User: The target is a DUF306 domain-containing protein from an unclassified Luteibacter, and the binder is a nanobody, numbered sequentially.

Target: MPPRLPGRSAGIEPWMVGYWKVSKNEDPLPPDTFGIEADGTYIMQGINCRMEVRGRAHVFDEEIFTRLILPGKGPIGFILKPDGQGNLTFTSTRTQRNAIYSKLPENPCPNGAIA

Starting nanobody: DVQLVESGGGLVQAGGSLRVSCAASGRTVSDLIVGWFRQAPGKEREFVAAIRASDGSTYYADSVKGRFTISRDSAKNTVYLQMNSLKPEDTAVYYCAADEMLIPGEYDDEDFYGYWGQGTQVTVSS

Structure prediction before any mutation:
Amino acid sequence: MPPRLPGRSAGIEPWMVGYWKVSKNEDPLPPDTFGIEADGTYIMQGINCRMEVRGRAHVFDEEIFTRLILPGKGPIGFILKPDGQGNLTFTSTRTQRNAIYSKLPENPCPNGAIA
Amino acid sequence: DVQLVESGGGLVQAGGSLRVSCAASGRTVSDLIVGWFRQAPGKEREFVAAIRASDGSTYYADSVKGRFTISRDSAKNTVYLQMNSLKPEDTAVYYCAADEMLIPGEYDDEDFYGYWGQGTQVTVSS
Repeated sequence: MPPRLPGRSAGIEPWMVGYWKVSKNEDPLPPDTFGIEADGTYIMQGINCRMEVRGRAHVFDEEIFTRLILPGKGPIGFILKPDGQGNLTFTSTRTQRNAIYSKLPENPCPNGAIA
Repeated sequence: DVQLVESGGGLVQAGGSLRVSCAASGRTVSDLIVGWFRQAPGKEREFVAAIRASDGSTYYADSVKGRFTISRDSAKNTVYLQMNSLKPEDTAVYYCAADEMLIPGEYDDEDFYGYWGQGTQVTVSS
């Protein structure tokens, strides 16, 4: 099996795996939580676990690129930048406001979306 | 399914006050982001205010800050928009909207709300 080149695979590192919640943010409303799995699955979790949307995440140039299709609304993506302190930073391209996500100790929606 | 029904619209004099209501069914409002949008004749629909009802956090368009207040009553499964110091420019059909997801940076974008009410007319006379 040939070795993978750095930055050309999913590239998810162990510290990235887990669930993330905004800990500091310029947006007036706190956004929902998300998860990243080792296989590059990206999981956006809705309010009180009432919705879950799955997509993909991959690392390029040390940044995490996400991609998912929102039912009825179409495709969306985010870029999450490590801050060097174990956090992930998001900046909205539309509003230029920032959010810092910190890792949660566990999945806040362990049984998936609640009907 | 989530259903939203607005009420409380009407005719009011400039400087007056009016409260519009959004009654939800099919889901508790605490599980939703709920927003108000409005559309004046000949204009595009625009964001007014939103509330994340689970924790009560709110956001307002600049044009209504200090005059409008969004709130919720979980017992009645209803979100309110209290409109004070009304101006003729506030004349519009007011729509309630909701969704199960609060997308970063998109809470004021109508494309990210999956449930919509029918609208209620608010007319502010000079």

Reply: Every structure and binding outcome here is a prediction, with no affinity measurement behind it.

User: The first mutant combines P104F and E106D in the binder's CDR3. Pro104 rests against target Pro31, Phe78 and Phe90, while Glu106 pairs with target Arg94. What happens?

Reply: Predicted affinity is far lower, with no reliable pose. Phenylalanine may crowd the aromatic patch, or the shorter aspartate may miss the arginine.

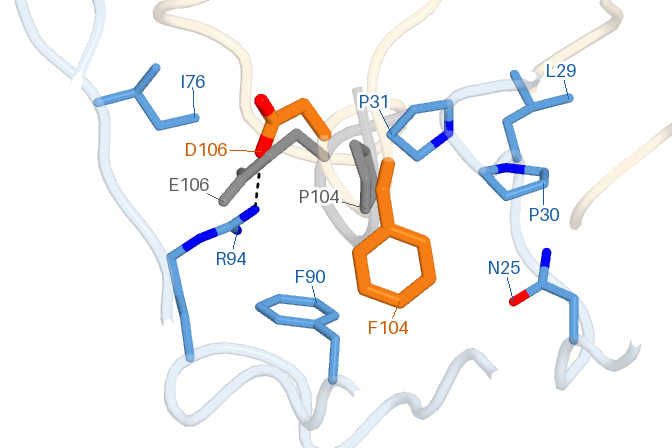
P104F and E106D are shown near target Pro31, Phe90 and Arg94, with old side chains gray, new ones orange and target residues blue. These views use one predicted model apiece and draw its polar contacts as dashes; a bond that most other predictions lack is treated as absent in the text.

User: What about R27Q, S54T, I103F and D108G? On the target, Arg27 lies against the like-charged Arg50, Ser54 grazes Ile47 and Asn48, Ile103 contacts Met44, Leu70 and Phe78, and Asp108 pairs with Arg94.

Reply: This is a much poorer predicted binder, and its placement is uncertain. Extra bulk at 103 and the lost acid at 108 are both plausible causes.

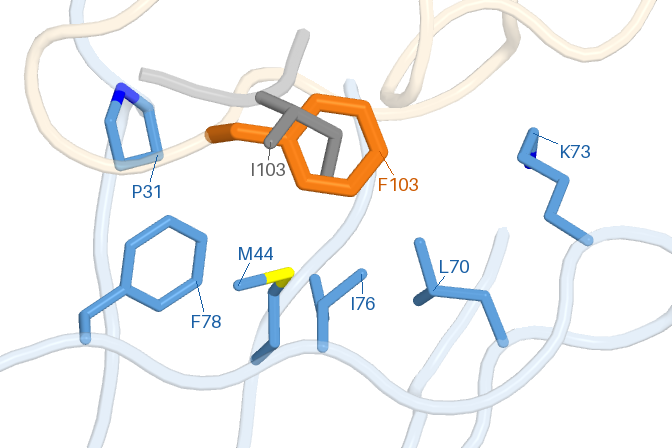
I103F appears among target Met44, Leu70 and Phe78.

User: And S54R, D99E, G105L and D111E? Ser54 is peripheral, Asp99 forms a salt bridge with target Lys73, Asp111 skims that lysine, and Gly105's backbone hydrogen-bonds to target Arg94.

Reply: Predicted affinity falls sharply, and no dependable complex emerges. The loop may need glycine's flexibility at 105, though four simultaneous changes leave that open.

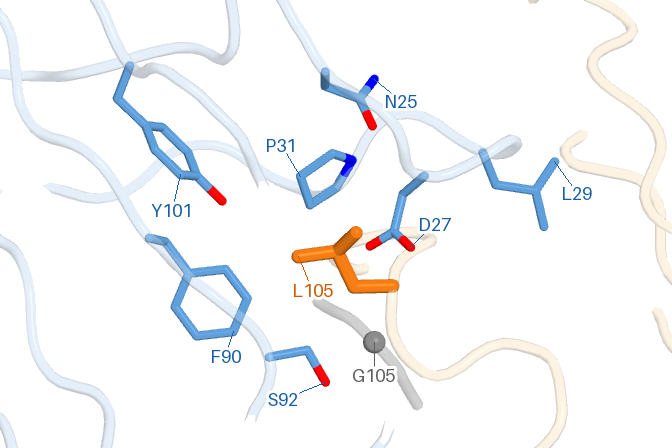
G105L is overlaid on the earlier pose, near target Leu29, Pro31 and Phe90.

User: How do I33F, Y59W, P104L and E106I fare? Ile33 touches target Ile47, Tyr59 meets target Pro28 and Leu29, Pro104 sits at the aromatic patch, and Glu106 pairs with target Arg94.

Reply: They give a far poorer predicted binder without a trustworthy pose. Three larger side chains may not fit, and isoleucine cannot make the salt bridge.

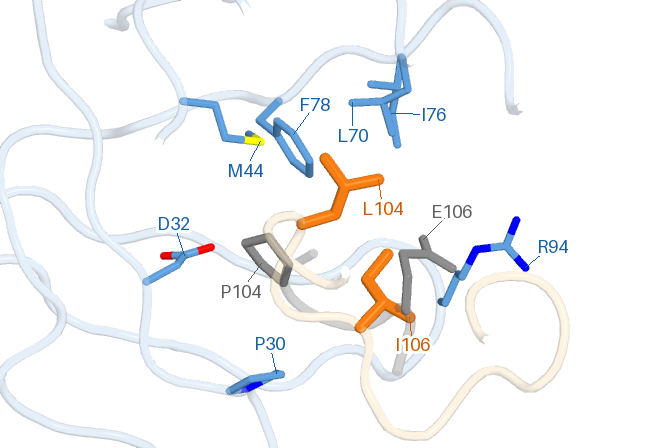
P104L and E106I are drawn with target Phe78 and Arg94.

User: Take L102M and D108E. Leu102 touches target Leu29 and hydrogen-bonds through its backbone to target Asp32, while Asp108 pairs with target Arg94.

Reply: Predicted affinity is lower. Met102 keeps those partners and adds target Pro31 and Ile47, while Glu108 switches to target Arg97. Giving up Arg94 may cost something, but the contacts don't clearly explain the decline.

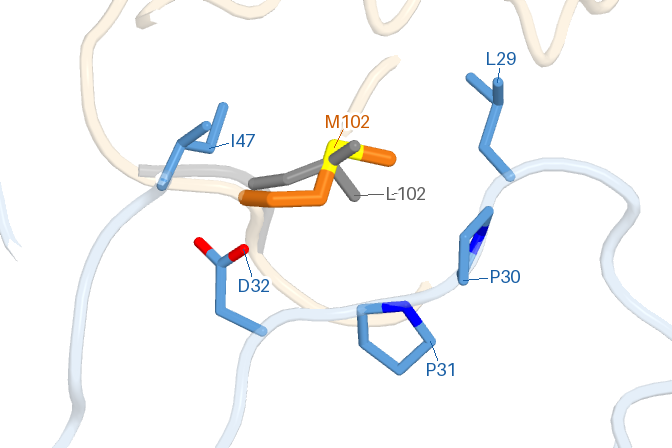
L102M is shown beside target Leu29, Pro31, Asp32 and Ile47.

User: What about S57F with M101V? Ser57 brushes target Pro28 through Pro30, and Met101 lies across target Met44, Gln45, Gly46, Met51 and Val53.

Reply: The mutant is a much poorer predicted binder, with no convincing placement. Short, branched valine probably cannot cover methionine's patch, although Phe57 could also interfere.

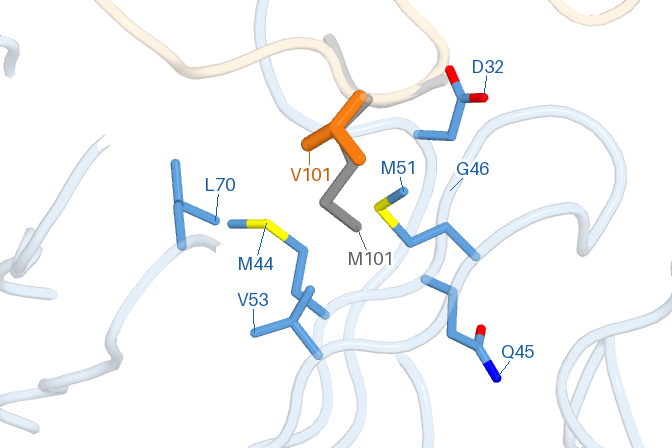
M101V faces target Met44, Met51 and Val53.

User: Consider S54G, E100P, M101F and D111K. Ser54 and Asp111 make only glancing contact, and Met101 covers its hydrophobic patch. Glu100 touches target Arg50 and Met51 and shares a backbone hydrogen bond with target Ile47.

Reply: Predicted affinity is far lower and the pose is unresolved. Proline restricts the backbone and has no amide hydrogen to donate, while Lys111 may repel target Lys73. Neither effect is isolated.

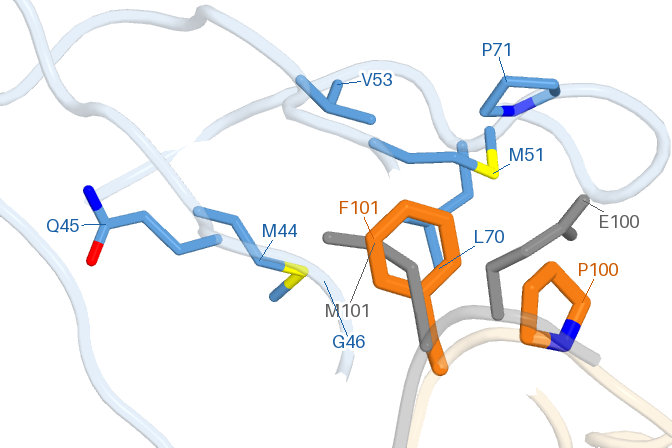
M101F and E100P appear near target Met44, Gly46 and Met51.

User: And I103V, Y107S, F112E and G114L? On the target, Ile103 contacts Met44, Leu70 and Phe78. Tyr107 lies along Asp27 through Leu29, hydrogen-bonding to Asp27 and Arg97. Phe112 touches Leu70, Lys73 and Ile76, and Gly114 grazes Lys73.

Reply: This is a better predicted binder and becomes the working design. Val103 contacts target Ile76 and Phe78, and Ser107 keeps target Asp27 and Leu29. Glu112 gains a salt bridge and a backbone hydrogen bond with target Lys73, while Leu114 reaches target Gly72. Elsewhere, binder Arg27's repulsive contact disappears, as does Glu100's backbone bond. An acid may suit the lysine better than a ring, but the four mutations share the credit.

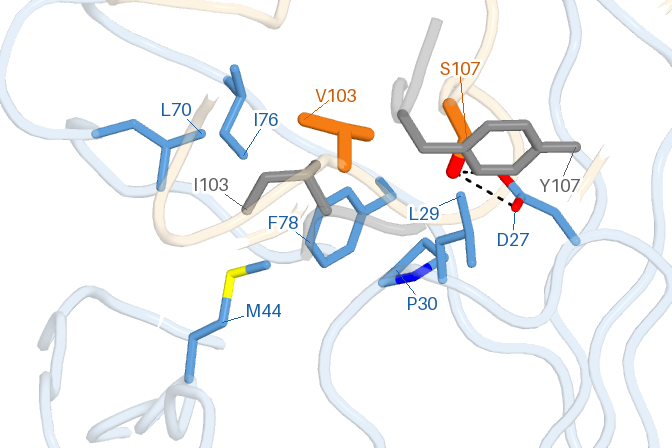
Y107S and I103V are drawn with target Asp27, Leu29, Ile76 and Phe78.

User: On that design, what do I51K, T58F, Y59F and D108H do? Ile51 and Thr58 lie at the fringe near target Leu29. Tyr59 touches that leucine and hydrogen-bonds to target Arg97, while Asp108 pairs with target Arg94 and Arg97.

Reply: Predicted affinity drops steeply, leaving no credible pose. Losing a hydroxyl and an acid probably weakens the hold on the arginines, and Lys51 could disturb the nanobody's core.

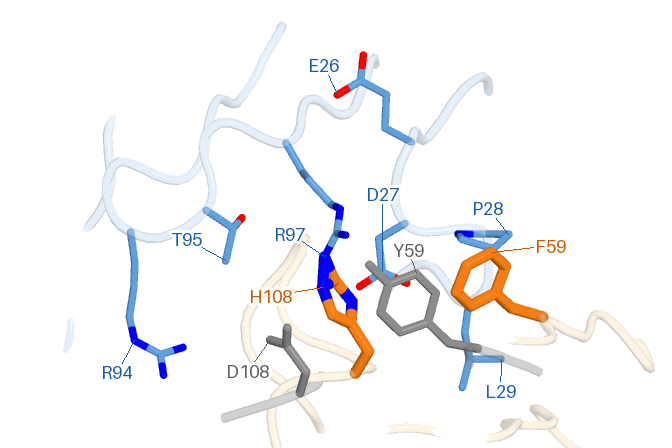
Y59F and D108H are shown near target Leu29, Arg94 and Arg97.

User: What about D99E with E106W? Asp99 pairs with target Lys73. Glu106 pairs with target Arg94 and hydrogen-bonds to target Ser92 and Asp27.

Reply: The result is a far poorer predicted binder. Glu99 keeps its salt bridge, and Trp106 spreads over target Asp27, Pro30, Phe90 through Ser92, Arg97 and Asn98. The pose shifts, bringing binder Asp55 near the like-charged target Asp32. The broad new contact apparently cannot offset that displacement and the lost Arg94 pairing.

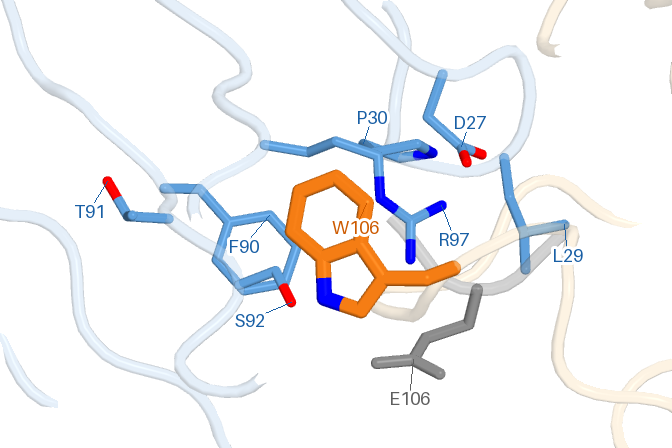
E106W appears among target Asp27, Phe90, Ser92 and Arg97.

User: How about D31E and I33V in CDR1? Asp31 hydrogen-bonds to target Asn48 and pairs with target Arg50, while Ile33 touches target Leu29 and Ile47.

Reply: Predicted affinity is lower. Glu31 retains Arg50 but loses Asn48, and Val33 retains Leu29 but loses Ile47. Side-chain length seems to matter here even when the chemistry is conserved.

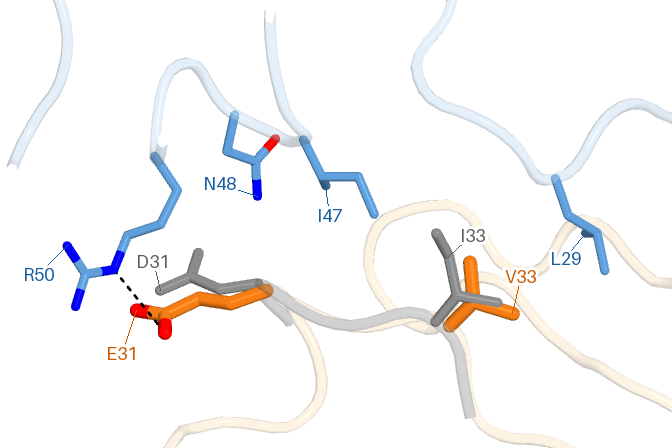
D31E and I33V are drawn with target Leu29, Ile47, Asn48 and Arg50.

User: And A53G with P104A? Ala53 has no consistent target contact, and Pro104 rests against target Phe78 and Phe90.

Reply: This pair yields a better predicted binder, which takes over as the working design. Gly53 still has no steady partner, and Ala104 keeps both phenylalanines. Binder Glu100 regains its backbone bond to target Ile47, though binder Ile33 loses target Leu29. Either mutation may help the loops settle by freeing the backbone.

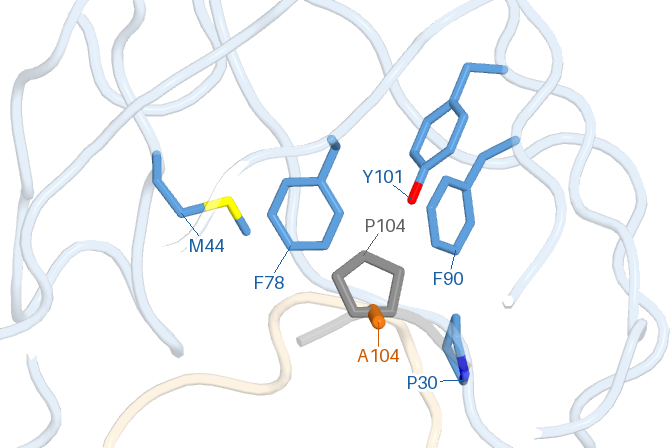
P104A sits beside target Phe78 and Phe90.

User: From there, what about M101F, V103L, S107E and D109N? On the target, Met101 covers Met44, Gly46, Met51 and Val53, and Val103 now meets Met44, Leu70 and Phe78. Ser107 touches Leu29, and Asp109 pairs with Arg94.

Reply: Predicted affinity is much lower. Phe101 keeps the patch, but Leu103 retains only Met44. Glu107 sits near the negative target Asp27, and Asn109 loses the salt bridge. Poorer packing and poorer charge matching probably both contribute.

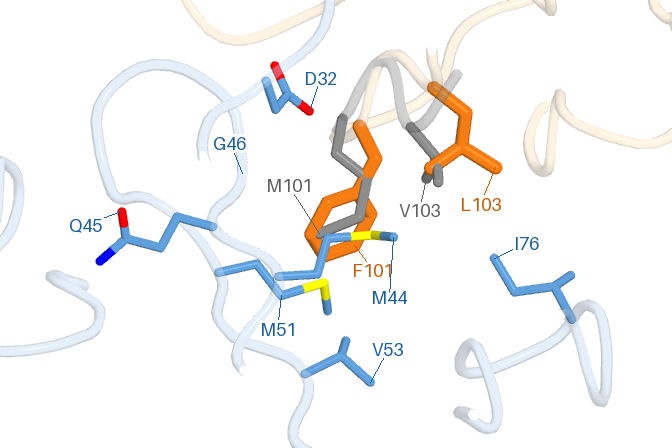
M101F and V103L are shown near target Met44, Met51 and Val53.

User: Take R52Y with M101A. Arg52 pairs with target Asp32 and hydrogen-bonds to target Pro30's backbone, while Met101 covers the patch around target Met44.

Reply: That makes a far poorer predicted binder, and the pose moves. Tyr52 only skims target Asn25, Pro28 and Leu29. Ala101 leaves the patch, making a backbone hydrogen bond to target Lys73 instead. Two anchors appear to be lost together.

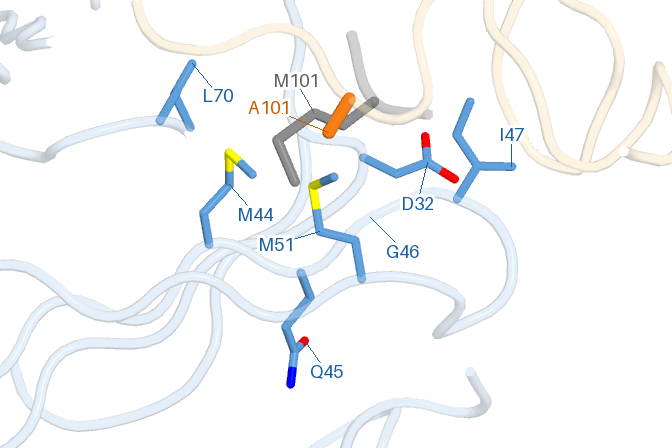
M101A is drawn with target Met44, Gly46 and Met51.

User: And S30Y, S54L, D108Y and E112G? Ser30 and Glu112 make backbone hydrogen bonds to target Asn48 and Lys73, respectively. Ser54 is peripheral, and Asp108 pairs with target Arg94 and Arg97, close to target Asp27.

Reply: Predicted affinity is far lower, with no reliable pose. Removing two acids near basic target residues is a plausible cause, as is the added bulk.

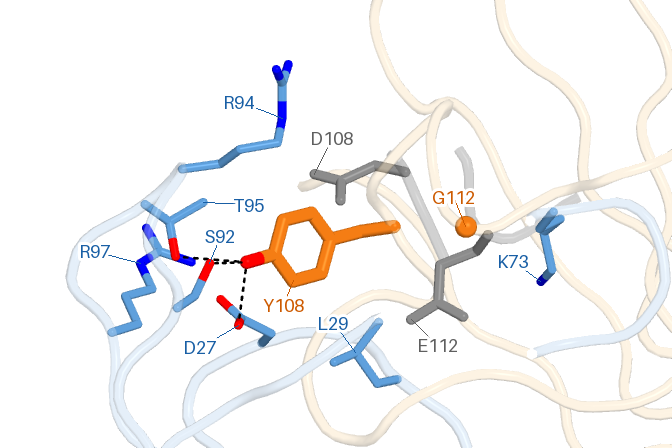
D108Y and E112G appear near target Lys73, Arg94 and Arg97.

User: Which design comes out best overall?

Reply: The working design, carrying A53G, I103V, P104A, Y107S, F112E and G114L. It is a far better predicted binder than the start, with a moderately confident interface.

Final nanobody: DVQLVESGGGLVQAGGSLRVSCAASGRTVSDLIVGWFRQAPGKEREFVAAIRGSDGSTYYADSVKGRFTISRDSAKNTVYLQMNSLKPEDTAVYYCAADEMLVAGESDDEDEYLYWGQGTQVTVSS

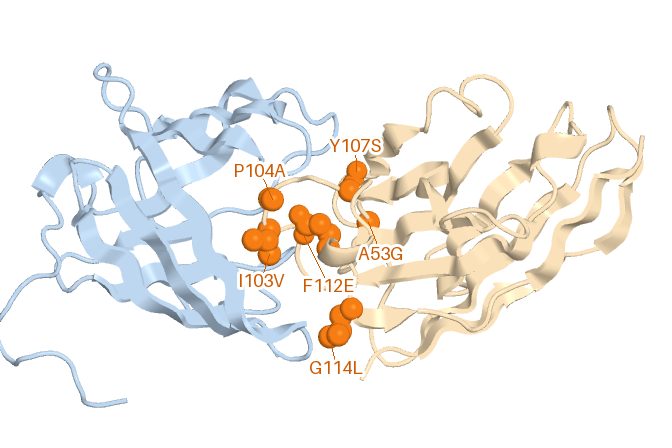
The whole final complex shows the target in pale blue, the binder in pale orange and the mutated side chains as orange spheres.

User: What does this target want from a binder?

Reply: The predictions favor a hydrophobic CDR3 stretch of modestly sized residues. Met101 covers target Met44, Met51 and Val53, and Leu102 touches target Leu29 and Pro31. Val103 meets target Leu70 and Phe78, and Ala104 fits against target Phe78 and Phe90.

Around that stretch, they favor matched charges: binder Glu106, Asp108 and Asp109 at target Arg94, with Asp108 also reaching Arg97, and binder Asp99 and Glu112 near target Lys73. Binder Asp31 pairs with target Arg50, and binder Arg52 with target Asp32. Binder Ile33, Tyr59 and Leu114 add nonpolar contacts at the edges.

They disfavor replacing Met101, adding bulk at 103 or 104, and altering the acids at 106 and 108. Every mutant changes several positions at once, so these single-position preferences remain inferences.